User: My target is FabZ, a 3-hydroxyacyl-[acyl-carrier-protein] dehydratase from Planctomycetota. The site spans strands, loops and helices, mixing hydrophobic and charged side chains.

Target: MAPQAFFDYKKFNYDKPLFTQDDLRKTNAQRHEMEQLSGVVHVDHDVHGIIGFKDITEDEFWVKGHMPGFPLMPGVLLCEAAAQLAAFYGKKFNILEAGDYMGFGGMDEVRFRAPVFPPCRLILCAKATRIKPRLRAEFEFQGFVDDKLVFNGKMIGVPISRDRASESSAD

Starting 67-residue minibinder: SDDVLKQALEFAKQSFKGQQKTKSKARKLKLIKNALEYLYRFREKNGGSKEIEKAISDFEKELKKAQ

Co-folded model of the target and the binder:
């Protein structure tokens, strides 16, 4: 049985987002083909909730190869888009109170319920279900296309410090 | 438009509630500063209104208290 939507996501104006892609770049580090969000339309600090979206086009880097003659969005990129939304919320509003970024600590209970074909608008809803400041945040997420739940799951965000992450990566 | 103003005021309302609820000074300051940054840019792009000016004033007072 599919879970109920976290939010009444259809009531928002996705053509006039609260945070544009340019605004997202001020917080999220992903660029070019790795940018998986087009904007954010709603934030709810009572439930630590956020609604964003991606306008999926026929020009996405995966369209030619996944799958030739039958393009559909890879499930791992659906998860990446959800992760970028949760990370934006976590860093922008400092929910972990530590680190420079919210890193991707894990995923649980991910289900892909319908294929996602270009072109379309993917609506992404996320909410933090548990926050342990300075340690981790647990999120649930849902994706919708054409008013249908296409995937959902859980993820864990952890604080990442730029100074230590840069030093470790250099090694 | 009225739709864009409602969106901005809802974000301001949520941000104000959030900064009141949090026990963390660092998160409180982050919420206040993010809201002010957004409201200043909103005013520049869309013009001021009574509601936007009140929201700005309320966050400016909270910023002074929190610093």
């Amino acid at each position: 049985m599919a879970p109920q939507a976290f939010f009444d996501y259809k009531k928002f104006n996705y053509d006039k987002p609260l945070f544009t892609q340019d605004d997202l770049r001020k917080t999220n580090a992903q660029r070019h083909e790795m940018e998986q969000l087009s904007g954010v339309v709603h934030v709810d600090h009572d439930v630590h909730g956020i609604i964003g979206f991606k306008d999926i086009t026929e020009d996405e880097f995966w369209v030619k190869g996944h799958m030739p003659g039958f393009p559909l969005m890879p499930g791992v990129l659906l998860c990446e888009a959800a992760a970028q939304l949760a990370a934006f919320y976590g860093k922008k509003f400092n929910i972990l109170e530590a680190g420079d970024y919210m890193g991707f600590g894990g995923m649980d209970e991910v289900r892909f319920r319908a294929p996602v074909f270009p072109p379309c608008r993917l609506i992404l809803c996320a909410k933090a279900t548990r926050i342990k400041p300075r340690l981790r945040a647990e999120f649930e997420f849902q994706g919708f296309v054409d008013d249908k739940l296409v995937f959902n799951g859980k993820m864990i965000g952890v604080p990442i410090s730029r100074d230590r992450a840069s030093e470790s990566s250099a090694d | 438009s009225d739709d864009v103003l409602k969106q901005a005021l809802e974000f301001a309302k949520q941000s104000f509630k959030g900064q009141q609820k949090t026990k963390s000074k660092a998160r409180k300051l982050k919420l206040i500063k993010n809201a002010l940054e957004y409201l200043y840019r909103f005013r520049e792009k869309n013009g001021g209104s009574k509601e936007i000016e009140k929201a700005i004033s309320d966050f400016e007072k909270e910023l002074k208290k929190a610093q």

Expert: Every structure and effect on binding here comes from computation, not experiment. Each mutant builds on, and is compared with, the best design so far.

User: Are the binder changes Gln14Ser, Ser24Asp and Arg27Met bad news? The old residues hydrogen-bond to the target's His45 backbone, Glu97 and Phe93 backbone, respectively.

Expert: Yes, predicted binding suffers badly, with no reliable placement of the binder. Asp24 may repel target Glu97, and methionine lacks arginine's hydrogen-bonding groups.

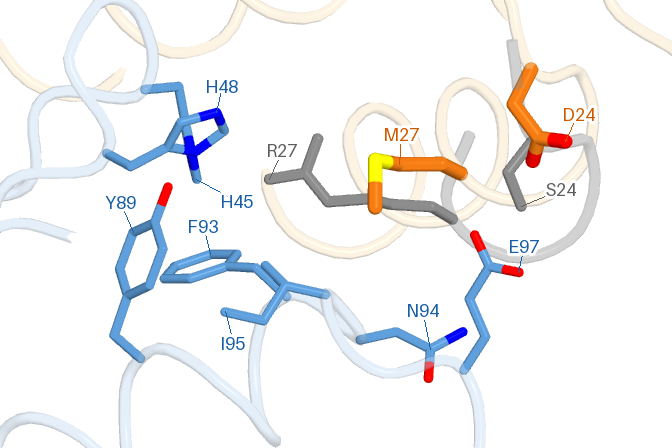
Arg27Met and Ser24Asp, with old side chains gray, new ones orange, and target residues, including Phe93 and Glu97, blue. Here and below, any dashes link polar atoms that lie close in one sampled model; a bond that most other predictions lack is treated as absent in the text.

User: Do Phe11Met, Lys17Arg and Leu31Phe make a better or worse binder? Phe11 nestles among target Leu18, Phe19, Val43 and Phe93, Lys17 pairs with target Asp46, and Leu31 touches target His45 and Phe93.

Expert: A much worse one, as modelled, with no clear docking. Reshaping two hydrophobic residues around target Phe93 may spoil the fit.

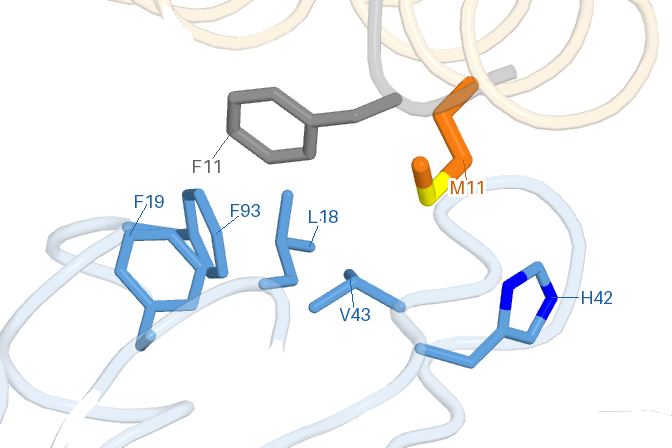
Phe11Met among target Leu18, Phe19, Val43 and Phe93.

User: Do Ala26Gln and Tyr38Phe improve binding? Ala26 grazes target Asn94, and Tyr38 rests against target Leu18.

Expert: No, predicted binding is far worse. No dependable contacts emerge to explain why.

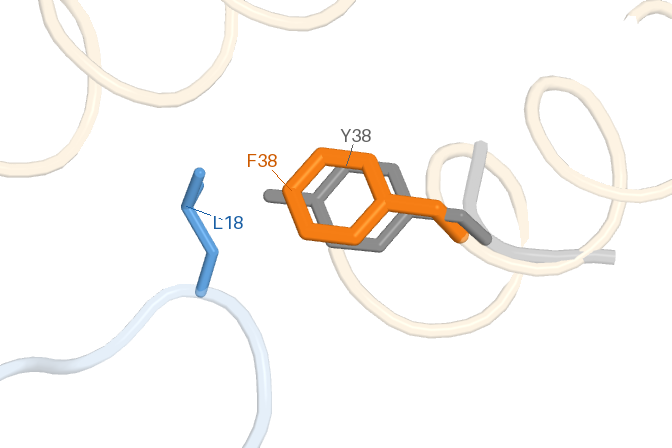
Tyr38Phe beside target Leu18.

User: Would a mutant with Gln14Asn, Ser15Asp and Arg41Lys outcompete the starting design? Gln14 contacts target Asp44 and His45, Ser15 brushes that histidine, and Arg41 salt-bridges target Asp23, near the target's like-charged Lys26.

Expert: Yes, it is predicted to, so all three carry forward. Asn14 adds a hydrogen bond to target Asp44, and Asp15 one to target His45, while Lys41 keeps arginine's partners. The new bonds may outweigh the loss of binder Lys17's salt bridge to target Asp46.

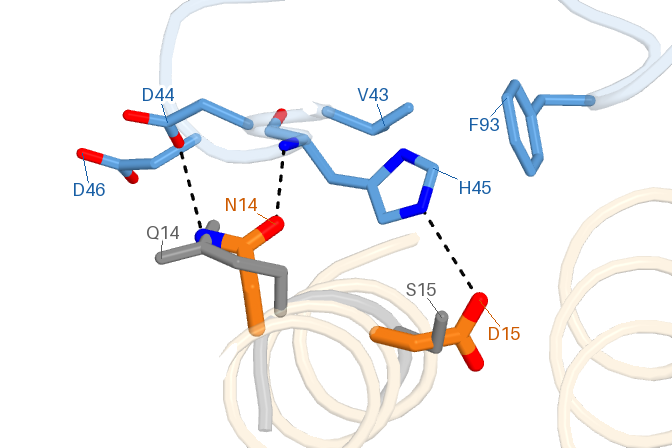
Gln14Asn and Ser15Asp beside target Asp44 and His45.

User: How does binding shift with Gln7Arg, Glu10Phe and Lys21Arg? Gln7 hydrogen-bonds to the target's Lys16 backbone and touches its Leu18, Glu10 skims target His42, and Lys21 salt-bridges target Asp46.

Expert: Sharply downward in the prediction, leaving the binder's position uncertain. Arg7 might bring unwelcome positive charge toward target Lys16.

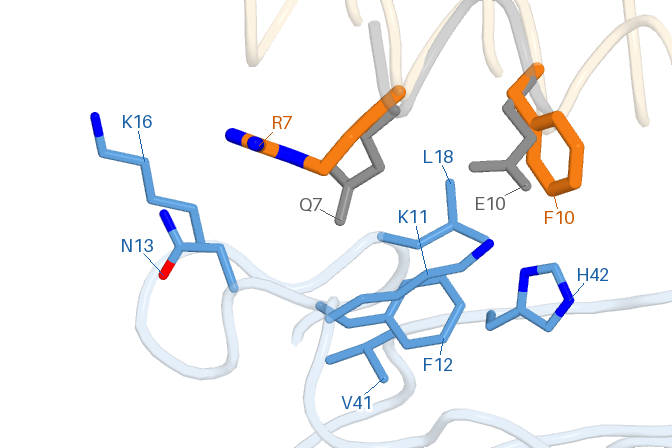
Gln7Arg and Glu10Phe, overlaid on the earlier pose, near target Lys16, Leu18 and His42.

User: With Val4Ala, Lys21Arg and Asn34Val, is the complex more or less stable? Val4 touches target Lys16, Lys21 pairs with target Asp46, and Asn34 hydrogen-bonds to the target's Lys92 backbone.

Expert: More stable, as computed, making this the best design so far. Ala4 has no lasting contact, Arg21 keeps the salt bridge, and Val34 lies against target Lys92 and Phe93. Added hydrophobic contact may more than repay the lost hydrogen bond.

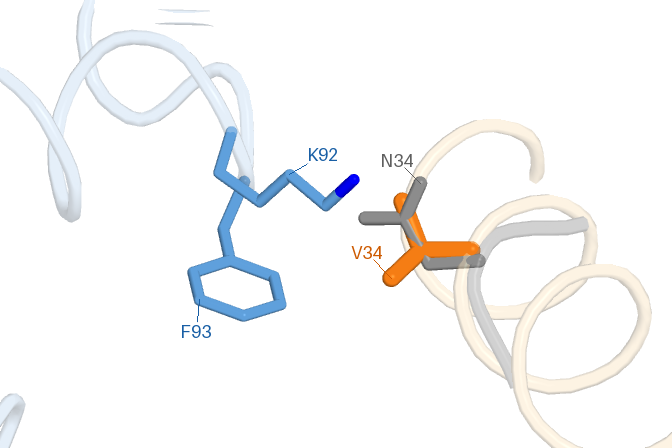
Asn34Val against target Lys92 and Phe93.

User: Are Arg27Asn and Glu37Gln bad news? Arg27 bonds to the target's Phe93 backbone and touches its Ile95, while Glu37 salt-bridges target Lys92.

Expert: Yes, expected binding suffers greatly, and no convincing complex forms. Asparagine may be too short, and neutral glutamine cannot keep the salt bridge.

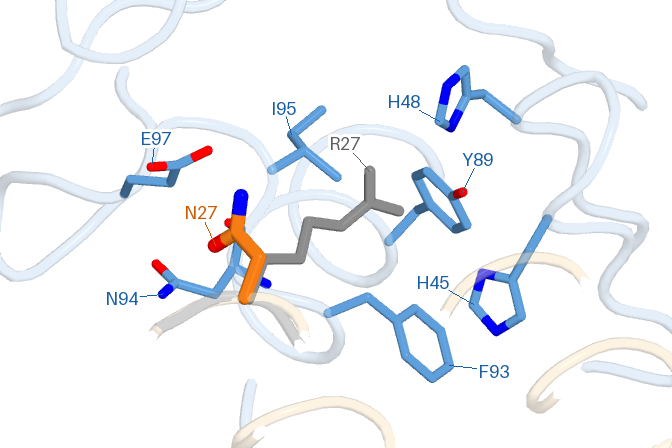
Arg27Asn, overlaid on the earlier pose, near target Phe93 and Ile95.

User: Is the binder better or worse with Asn14Ser, Leu31Ile and Tyr40Glu? Asn14 bonds to target Asp44 and His45, Leu31 meets target His45 and Phe93, and Tyr40 has no consistent target partner.

Expert: Far worse, by prediction, with the docking unresolved. Serine may fall short of asparagine's hydrogen-bond partners.

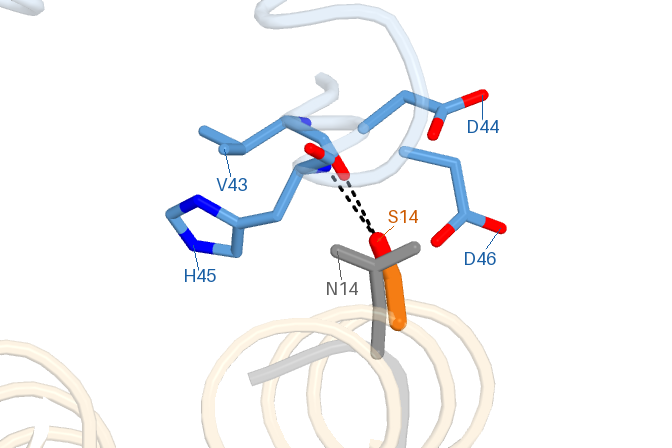
Asn14Ser beside target Asp44 and His45.

User: Do Phe11Met, Asn14Ser and Ser24Lys improve binding? Phe11 covers the target's hydrophobic patch, Asn14 bonds to target Asp44 and His45, and Ser24, in the binder's loop, to target Glu97.

Expert: No, modelled binding drops steeply, with no trustworthy arrangement. Phe11Met and Asn14Ser each recur from earlier losses, suggesting that the ring and amide matter, though neither is tested alone.

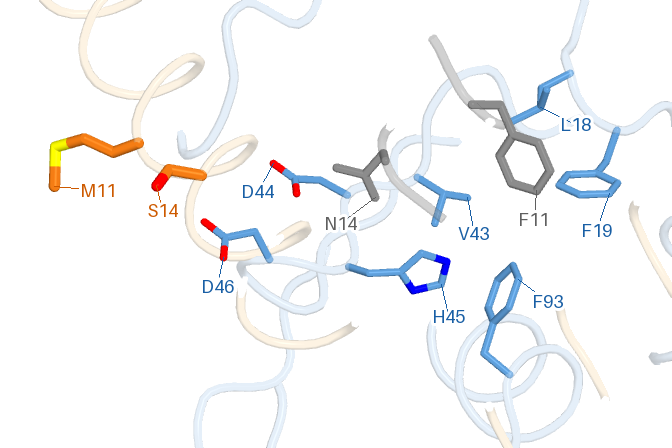
Phe11Met and Asn14Ser, overlaid on the earlier pose, near target Phe19, Val43 and Asp44.

User: Would Gln7Ile, Val34Lys and Lys41Arg together outcompete the best design so far? Gln7 bonds to the target's Lys16 backbone, Val34 touches target Lys92 and Phe93, and Lys41 sits near target Lys26.

Expert: No, this mutant is predicted to lose heavily, without a settled position. Isoleucine's side chain cannot hydrogen-bond, and Lys34 may repel target Lys92.

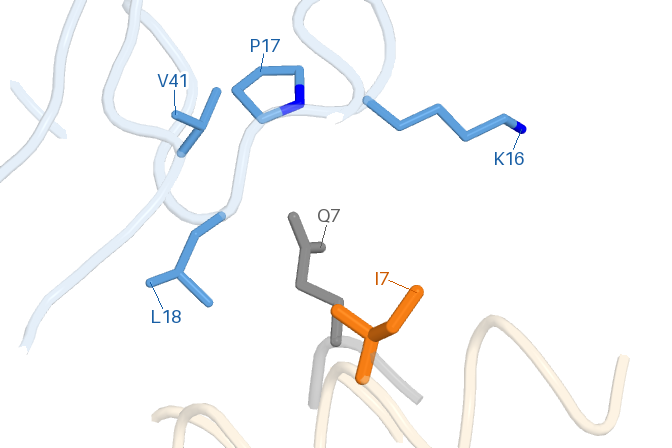
Gln7Ile, overlaid on the earlier pose, near target Lys16 and Leu18.

User: How does binding shift with Gln7Met, Phe11Gln and Arg21Glu? The old residues meet the target's Lys16 backbone, hydrophobic patch and Asp46, respectively.

Expert: Far downward, as computed, with no credible interface. Polar glutamine probably suits the patch poorly, and Glu21 would face a like charge in target Asp46.

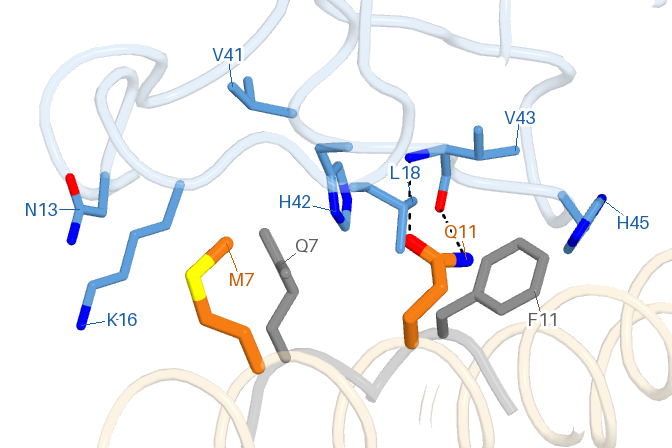
Phe11Gln and Gln7Met near target Lys16, Leu18 and Val43.

User: Would Phe11Gly, Arg21Tyr and Val34Ile make the complex more or less stable? Phe11 and Val34 both touch target Phe93, and Arg21 pairs with target Asp46.

Expert: Much less stable in the prediction, which cannot place the binder reliably. Glycine removes the ring and may loosen the first helix, while tyrosine lacks arginine's charge.

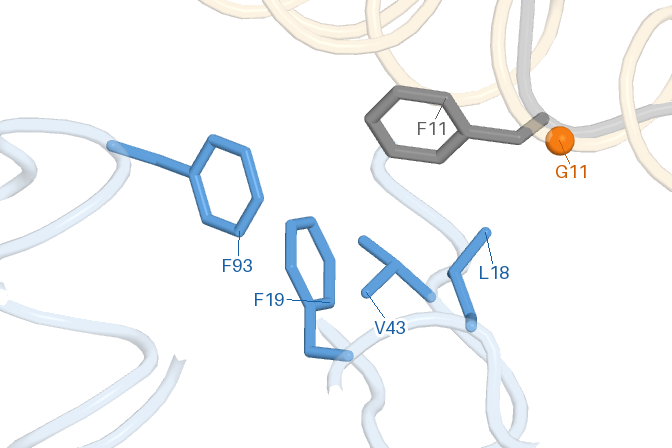
Phe11Gly, overlaid on the earlier pose, among target Leu18, Phe19, Val43 and Phe93.

User: Are Lys30Arg, Leu31Ile and Val34Ser bad news? All three old residues touch target Phe93, plus target Asn94, His45 and Lys92, respectively.

Expert: No, predicted binding stays about level, and the changes are not kept. Arg30 adds hydrogen bonds to the target's Lys91 and Lys92 backbone, and Ile31 retains leucine's partners. Ser34 makes only glancing contact, and binder Phe11 loses target Phe19 and Val43, so gains and losses may cancel.

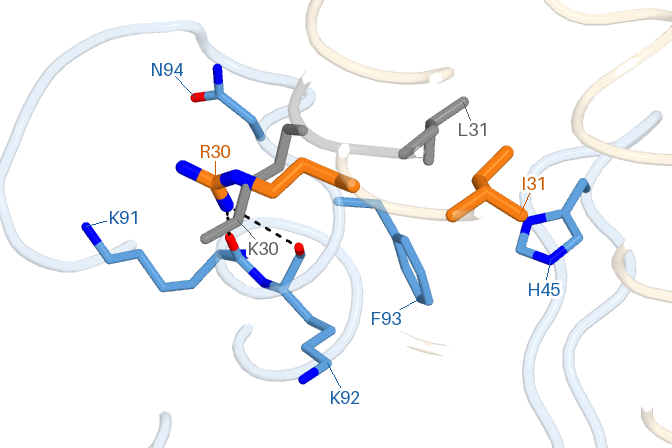
Lys30Arg and Leu31Ile near target His45, Lys91, Lys92 and Phe93.

User: Do Arg27Pro and Lys30Leu make a better or worse binder? Arg27 bonds to the target's Phe93 backbone, and Lys30 leans on target Phe93 and Asn94.

Expert: A far worse one is predicted, with no definite docking. Proline removes that hydrogen bond and may distort the second helix.

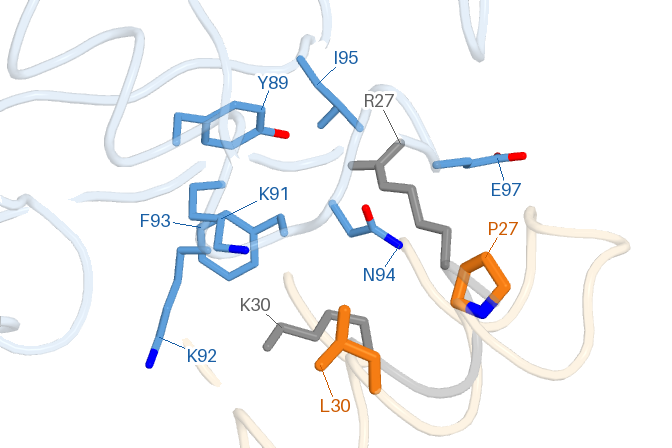
Arg27Pro and Lys30Leu near target Phe93, Asn94 and Ile95.

User: Do Lys30Arg and Tyr38Phe improve binding? Lys30 touches target Phe93 and Asn94, and Tyr38 touches target Leu18.

Expert: Yes, predicted binding rises, and both carry forward. Arg30 adds a hydrogen bond to the target's Lys91 backbone, Phe38 reaches target Phe19 as well as Leu18, and binder Asp3 bonds to target Asn13. Arginine's reach and a more hydrophobic ring may both help. The earlier loss involving Tyr38Phe may therefore reflect Ala26Gln or the different surrounding sequence.

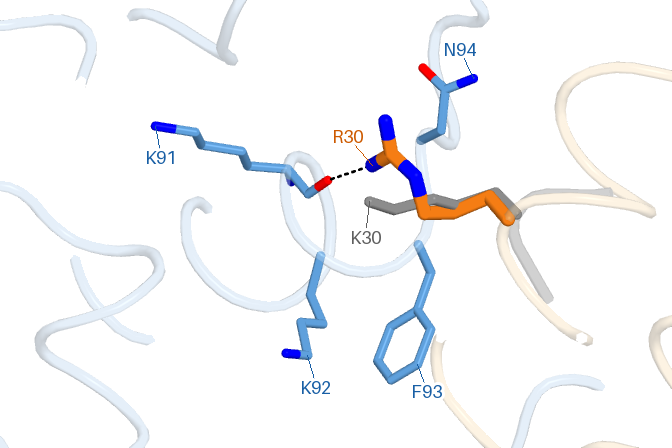
Lys30Arg beside target Lys91, Lys92, Phe93 and Asn94.

User: Would Gln7Gly, Asn14Lys and Arg27Thr together outcompete the best design so far? Gln7 hydrogen-bonds to target Asn13 and Lys16, Asn14 to target Asp44 and His45, and Arg27 to target His48 and Phe93.

Expert: No, this mutant is expected to lose by a wide margin, with its placement unclear. It probably disrupts hydrogen bonds from both helices at once.

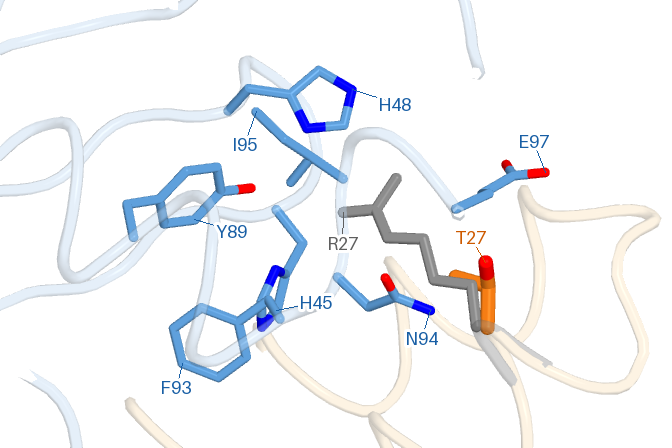
Arg27Thr, overlaid on the earlier pose, near target His48, Phe93 and Ile95.

User: Which design comes out best overall?

Expert: The one carrying Val4Ala, Gln14Asn, Ser15Asp, Lys21Arg, Lys30Arg, Asn34Val, Tyr38Phe and Arg41Lys. Its predicted binding is far better than the starting design's, and its interface is modelled with confidence.

Final design: SDDALKQALEFAKNDFKGQQRTKSKARKLRLIKVALEFLYKFREKNGGSKEIEKAISDFEKELKKAQ

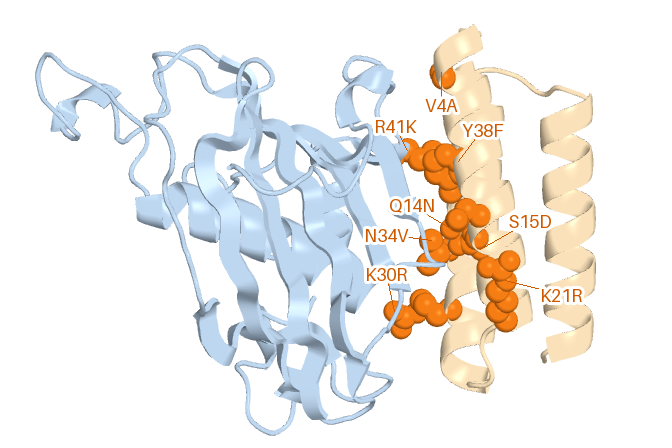
The whole final complex, with the target pale blue, the binder pale orange and the changed side chains as orange spheres.

User: What does this target want from a binder?

Expert: The predictions favor a hydrophobic center, with binder Phe11, Leu31, Val34 and Phe38 covering target Leu18, Phe19, Val43 and Phe93. Around it, they favor side chains that hydrogen-bond to the target's backbone: amides at binder positions 7 and 14, and arginines at 27 and 30. At the rim, binder Arg21, Glu37 and Lys41 complement target Asp46, Lys92 and Asp23, and binder Ser24 bonds to target Glu97.

They disfavor replacing binder Gln7, Phe11 or Arg27, putting serine or lysine at position 14, and introducing charges that face like charges. Since every mutant combines changes, these preferences for individual positions remain inferences.